# Substitutions in a nanobody designed against a Photobacterium DUF3630 protein

The target is a DUF3630 domain-containing protein from Photobacterium.

Target sequence: MLVEQRNFTLCGNQQGNACVRVIPTGKLEVIIADDESLCEAEFSQLWFNKAGMKTLLVCREQEQVCWQLDLTNKDAKELECLIESAQEEFEILMRAL

Starting nanobody, numbered sequentially along the chain: EVQLVESGGGVVQPGRSLRLSCAASGFSIRNFSMHWVRQAPGKGLEWIGNIFFDGSTDYNPSLKSLVTISRDDSTNTLYLQMNSLRAEDTAIYYCARDEGTRVGSGEPNDYWGKGTLVTVSS

Structure prediction before any mutation:
Amino acid sequence: MLVEQRNFTLCGNQQGNACVRVIPTGKLEVIIADDESLCEAEFSQLWFNKAGMKTLLVCREQEQVCWQLDLTNKDAKELECLIESAQEEFEILMRAL
Amino acid sequence: EVQLVESGGGVVQPGRSLRLSCAASGFSIRNFSMHWVRQAPGKGLEWIGNIFFDGSTDYNPSLKSLVTISRDDSTNTLYLQMNSLRAEDTAIYYCARDEGTRVGSGEPNDYWGKGTLVTVSS
Repeated sequence: MLVEQRNFTLCGNQQGNACVRVIPTGKLEVIIADDESLCEAEFSQLWFNKAGMKTLLVCREQEQVCWQLDLTNKDAKELECLIESAQEEFEILMRAL
Repeated sequence: EVQLVESGGGVVQPGRSLRLSCAASGFSIRNFSMHWVRQAPGKGLEWIGNIFFDGSTDYNPSLKSLVTISRDDSTNTLYLQMNSLRAEDTAIYYCARDEGTRVGSGEPNDYWGKGTLVTVSS
């Protein structure tokens, strides 16, 4: 299983870069370059909220926002595709067992 | 249970201002994108704007100079300020909670109030 990694330039009120790792077993790891902190979420905690020219990636725990990334619509679509690909690859491997 | 109750509608003269309220219960509005939408008689739904979790706002470009969306997290209430009202602003005004689209699924999940009627009398 491959861990895909991308660097995204954050937009809107959030500035800087985020390094996003897609863990095929169902987890996202995010490092925001300015503070070097690691944010994590299970896919089940993540939502895309489209907002005109940008898309918010939102992590919620018990209906409370834990963190968010402000992504361009293009970058959000790329991340969505990476997650879908990771889910498909994992699903195929589990069926072969 | 999630509930949204709009209030503050009524009859108002052209050129005046009006503030609508949306009282939310069953969730904290600070954790969701909250929207205002309106429907004029015999017309489709028109999106007015929204406020995000971080307090940033986005507006329908045709209405941007006339409206302001805000919220009060301590009272769990969403507001729509409307200025320079005209007859074409006569509509039922709805607030809505937008959860977004769940990662790996595609199912959006929205909750709507019953609306409040605004009539701008000429």

All structures and effects described here are computational predictions, not measurements.

1. Introducing R102Y is predicted to lower binding relative to the starting design, which remains the reference. Binder Arg102, in CDR3, rests against target Trp47, whereas the tyrosine variant cannot be placed reliably on the target. A bulky, rigid ring may fit poorly here, but there are no dependable contacts to confirm this.

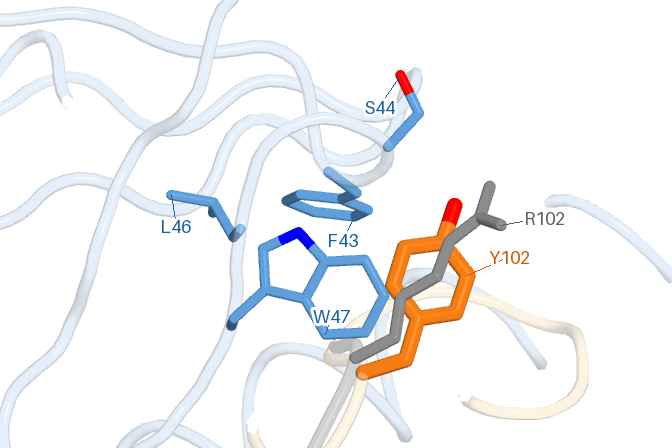
R102Y near target Ser44, Leu46 and Trp47, with the old side chain gray, the new one orange and target residues blue. The close-ups each come from a single predicted structure, whose polar contacts are dashed; the text counts only contacts that most of the models share.

2. G100S pushes predicted binding sharply downward. Binder Gly100 only grazes target Trp47, Phe48 and Asn49, yet with serine no trustworthy complex emerges. The loop may need the small size or backbone freedom of glycine, which is retained.

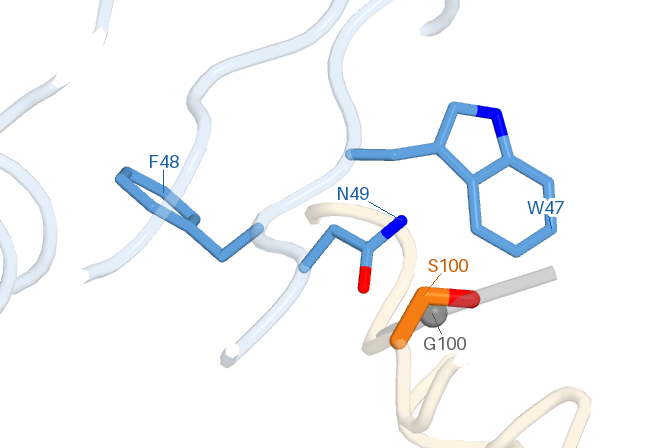
G100S beside target Trp47, Phe48 and Asn49.

3. Predicted affinity after F52Y and D54E, both in CDR2, is about the same. Either ring at binder position 52 lies against target Ala51 and Leu56. Binder Glu54 brushes target Asn13, as the aspartate does, and just reaches Gln68. Binder Arg102 gains a hydrogen bond to the backbone of target Ser44, but there is no net benefit and neither substitution is kept.

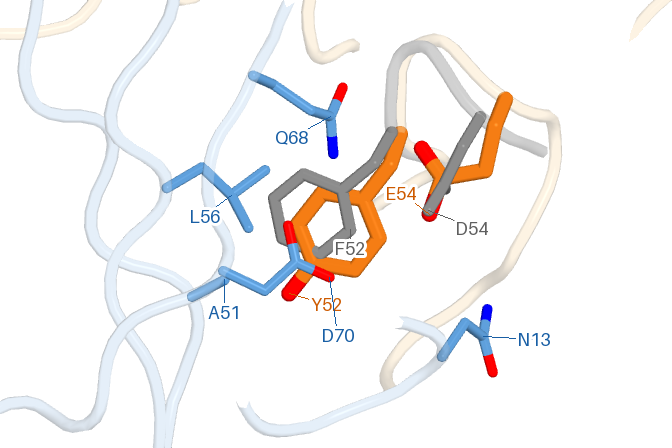
F52Y and D54E with target Asn13, Ala51, Leu56 and Gln68.

4. Introducing S33I and G106E is expected to raise binding, and this variant becomes the reference. In CDR1, Ile33 packs against target Asn49, which serine scarcely reaches, while binder position 106 has no stable contact before or after. Binder Asp98 gains a hydrogen bond to Asn49 and binder Phe53 meets target Gln68, although binder Val103 loses its packing with target Phe43, Trp47 and Ile83. The larger nonpolar side chain at 33 is the likelier cause, but the two substitutions are not tested separately.

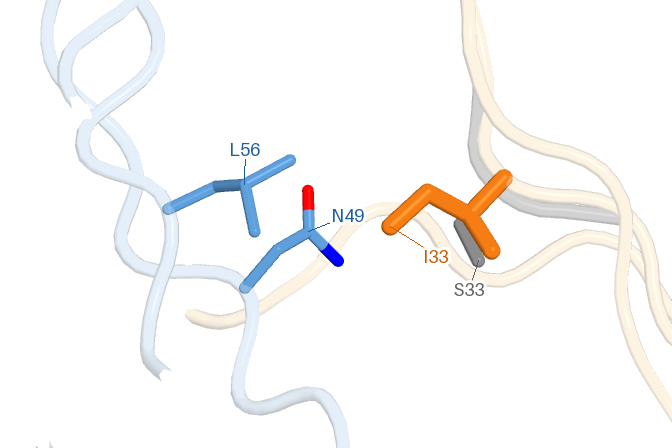
S33I with target Asn49 and Leu56.

5. D54N barely moves predicted binding. Binder Asp54 has only a glancing contact with target Asn13, and asparagine makes no lasting contact at all. The charge at this peripheral position seems to matter little, and the reference stands.

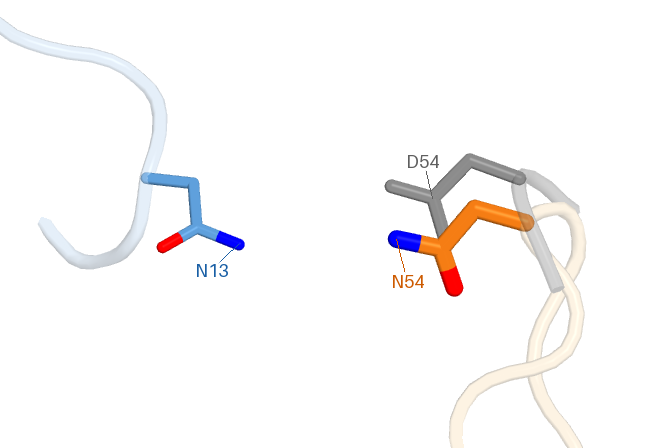
D54N near target Asn13.

6. Computed affinity after V103Q is essentially unchanged. Like valine, binder Gln103 forms a backbone hydrogen bond with target Leu46 and packs against Leu46 and Phe48. It also reaches target Ile83 and hydrogen-bonds to Gln87. The cost of drawing a polar amide out of water may offset these additions, and valine stays.

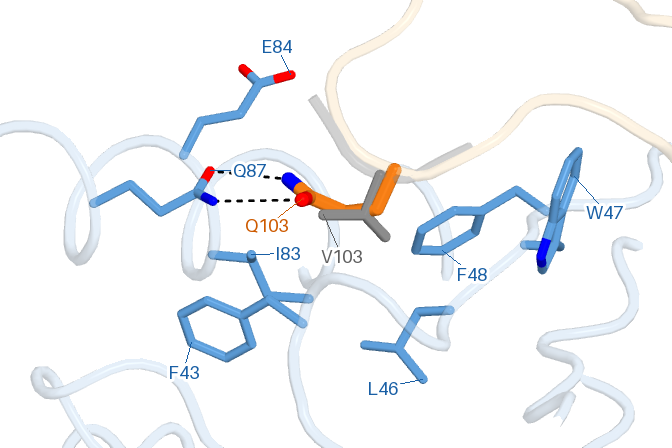
V103Q among target Leu46, Phe48, Ile83 and Gln87.

7. Introducing G100T is predicted to lower binding greatly. Binder Gly100 skims the target strand from Trp47 to Asn49, and the threonine variant has no reliable binding geometry. Serine and threonine thus fare alike, suggesting that this position has little room for a side chain or needs a backbone shape that favors glycine.

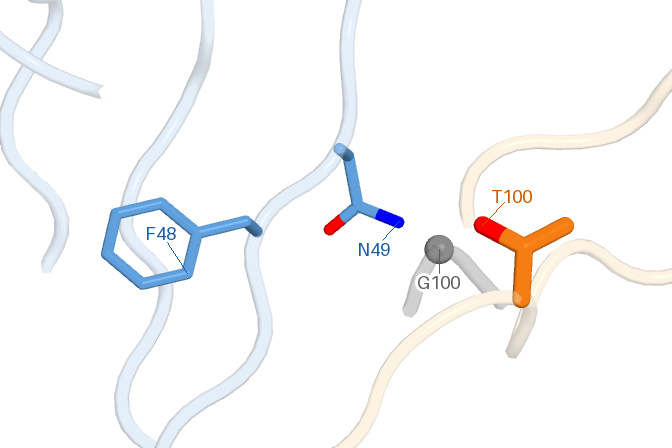
G100T beside target Phe48 and Asn49.

8. Together, F52Y and R102P push modelled binding neither up nor down, and neither is carried forward. Binder Phe52 contacts target Ala51, Lys54 and Leu56, of which Tyr52 keeps only Ala51. Binder Pro102 still leans on target Trp47, so that contact does not appear to require a long, charged side chain.

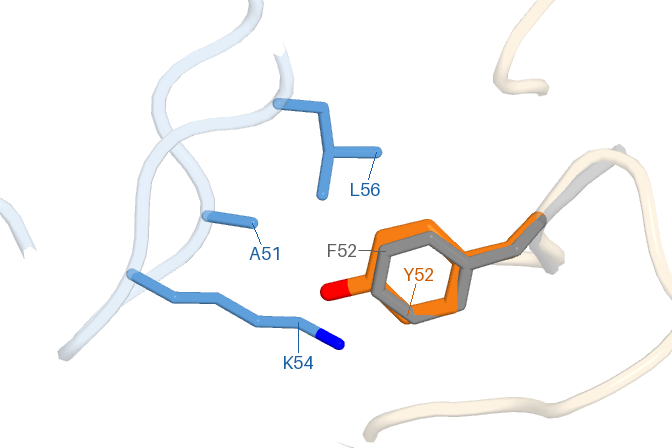
F52Y with target Ala51, Lys54 and Leu56.

9. Predicted affinity after V103M is about level with the reference. Binder Met103 preserves the backbone bond to target Leu46 and the packing with Leu46 and Phe48, and extends to target Glu80, Ile83 and Glu84. As with glutamine, a longer reach brings no clear gain, perhaps because the shared strand contacts matter most. Valine is retained.

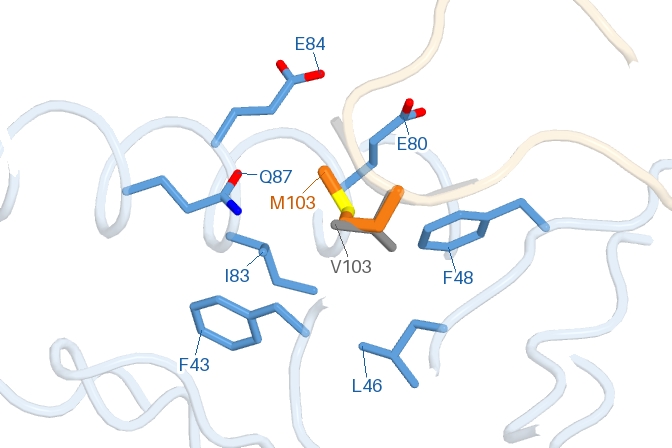
V103M among target Leu46, Phe48, Glu80, Ile83 and Glu84.

10. Introducing D98Y is expected to weaken binding severely. Binder Asp98 hydrogen-bonds to target Asn49, whereas tyrosine merely rests against it. In CDR1, Asn31 also loses its packing with target Glu63 and Gln64 and its hydrogen bond to the Val65 backbone. The large ring probably both removes a polar pairing and disturbs the seating of the neighboring loop, so aspartate stays.

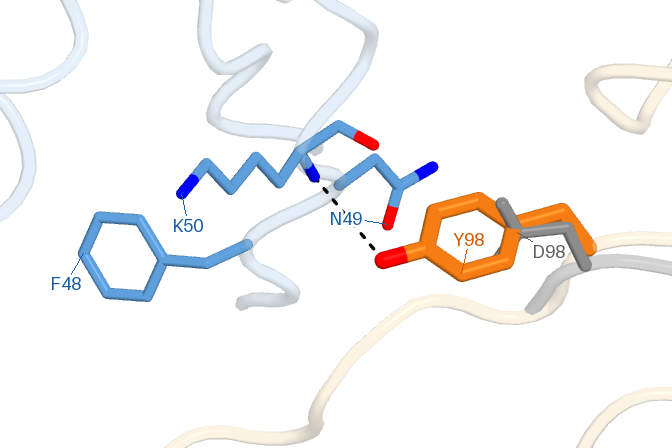
D98Y beside target Phe48, Asn49 and Lys50.

11. R102K pushes predicted binding upward and joins the reference. Binder Lys102 keeps the contact that arginine makes with target Trp47 and adds one with Ser44. Since both residues are positive, the gain probably reflects shape: the slimmer lysine may settle here more easily than the broad guanidinium group of arginine.

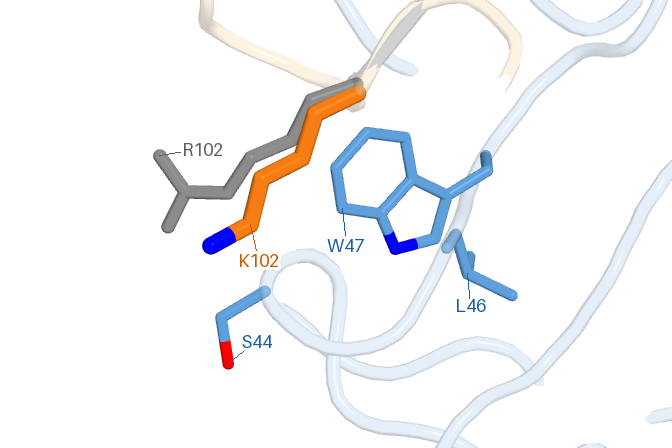
R102K with target Ser44, Leu46 and Trp47.

12. Computed affinity after E99A is improved, and this substitution is also kept. Binder Glu99 and Ala99 both touch target Trp47 and hydrogen-bond through their backbone to target Arg60, so these contacts do not explain the gain. In the starting design, however, Glu99 lies near the likewise negative target Glu63, and alanine may relieve that repulsion.

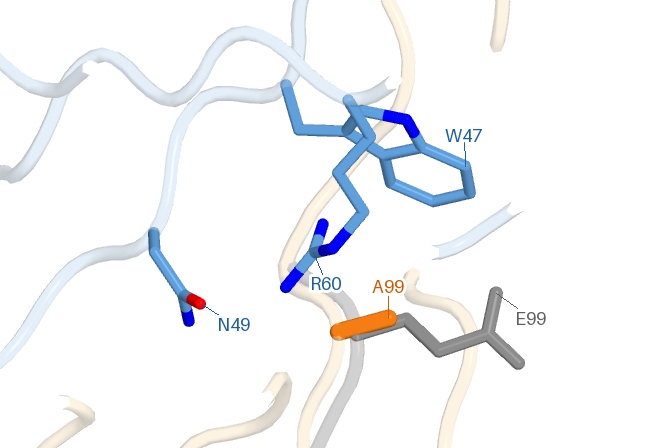
E99A with target Trp47, Asn49 and Arg60.

13. Introducing T101I is predicted to leave binding intact. Either residue at binder position 101 pairs its backbone with that of target Phe48. This hydrogen bond involves no side-chain atoms, which may explain why one branched residue can replace the other. The reference keeps threonine.

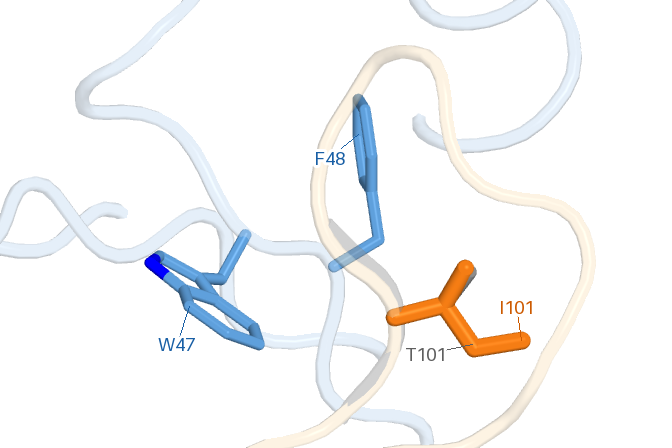
T101I beside target Trp47 and Phe48.

14. I33R drives modelled binding far downward. Binder Arg33 gives up the packing of isoleucine against target Asn49, instead touching Ala51 and hydrogen-bonding to the Lys50 backbone. Binder Asn31 also loses contact with target Glu63. A long, charged side chain seems a poor replacement for compact nonpolar packing, even with a new hydrogen bond, and Ile33 remains.

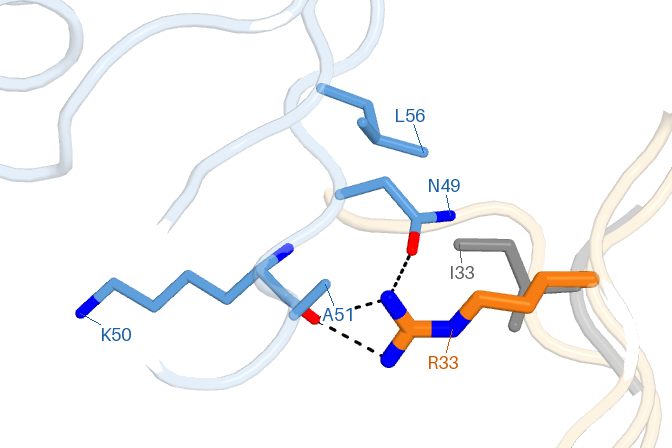
I33R with target Asn49, Lys50 and Ala51.

15. Predicted affinity after A99E and K102P is reduced, so the reference stands. Binder Glu99 makes the same contacts as alanine with target Trp47 and Arg60, while binder Pro102 holds target Trp47 but loses Ser44. From this variant alone, either the restored negative charge or the lost contact could be responsible.

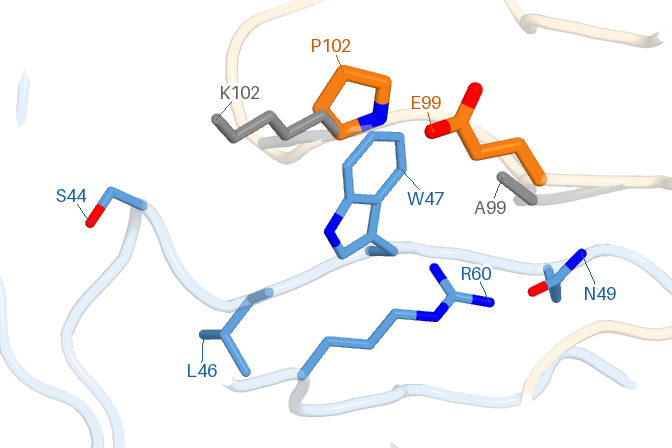
A99E and K102P with target Ser44, Trp47 and Arg60.

16. Introducing K102P alone is expected to leave binding about the same, and lysine is retained. Binder Pro102 again keeps target Trp47 and loses Ser44, at little apparent cost. This points to Glu99 as the main liability in variant 15, and cautions against crediting the Ser44 contact alone for the gain in variant 11.

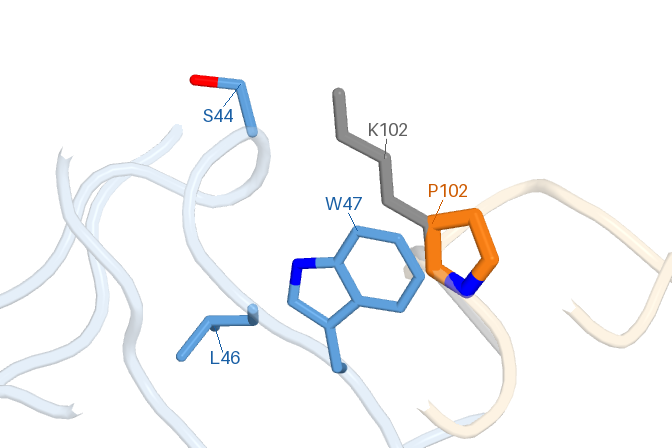
K102P with target Ser44, Leu46 and Trp47.

17. F32D pushes predicted binding downward and is not kept. Binder Phe32, in CDR1, lies against target Arg60 and Glu63, and aspartate trades that packing for a salt bridge to Arg60. Binder Asp98 gains a backbone hydrogen bond to target Asn49, while binder Asn31 loses contact with Glu63. The ring's broad surface is probably worth more than the ion pair, especially with the negative Glu63 nearby.

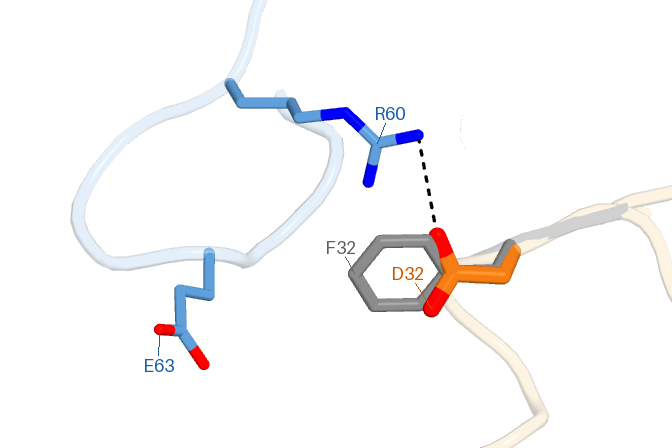
F32D with target Arg60 and Glu63.

18. Computed affinity after G26D is essentially unchanged. Glycine and aspartate at this CDR1 position both make only marginal contact with target Glu63, probably too little for the added charge to count. The reference keeps glycine.

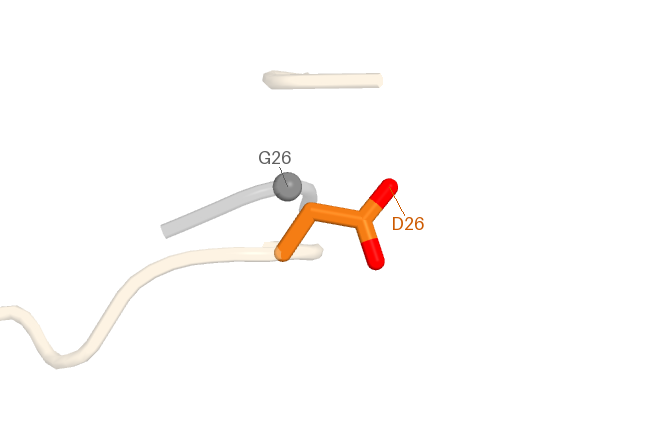
G26D, with no target residue close enough to be drawn.

19. Introducing F32Y is predicted to leave binding much as it is. Binder Tyr32 still lies against target Arg60, but hydrogen-bonds to Glu63 instead of packing against it, and binder Asn31 loses its own Glu63 contact. Beside F32D, this suggests that the aromatic ring is the useful feature. Phenylalanine stays.

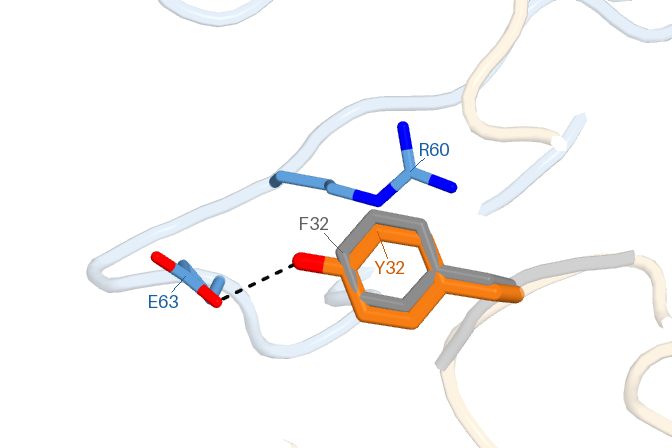
F32Y with target Arg60 and Glu63.

The best design overall is variant 12, which carries S33I, E99A, R102K and G106E. Its predicted binding is far better than that of the starting design, and its interface is modelled with confidence.

Final sequence: EVQLVESGGGVVQPGRSLRLSCAASGFSIRNFIMHWVRQAPGKGLEWIGNIFFDGSTDYNPSLKSLVTISRDDSTNTLYLQMNSLRAEDTAIYYCARDAGTKVGSEEPNDYWGKGTLVTVSS

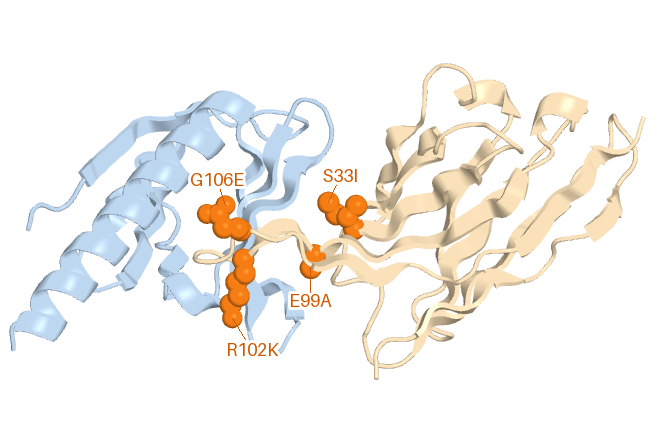
The final complex, with the target pale blue, the binder pale orange and the side chains that differ from the start as orange spheres.

The predictions favor a binder whose CDR3 runs along the target strand from Leu46 to Asn49. Binder positions 101 and 103 supply backbone hydrogen bonds and tolerate the side chains tried. The loop does best with aspartate at 98 to bond with target Asn49, small, neutral alanine at 99 and glycine at 100. Lysine at 102 suits target Trp47, with proline about as good.

Outside CDR3, the predictions favor an aromatic ring at binder position 32 against target Arg60 and isoleucine at 33 against target Asn49, although the latter's gain is seen only together with G106E. Binder Asn31 holds target Arg60 and Glu63 to Val65, while binder Phe52 and Phe53 cover the nonpolar patch around target Leu56. The choices to avoid in the binder are a side chain at 100, tyrosine at 98 or 102, arginine at 33, and negative charge at 32 or 99.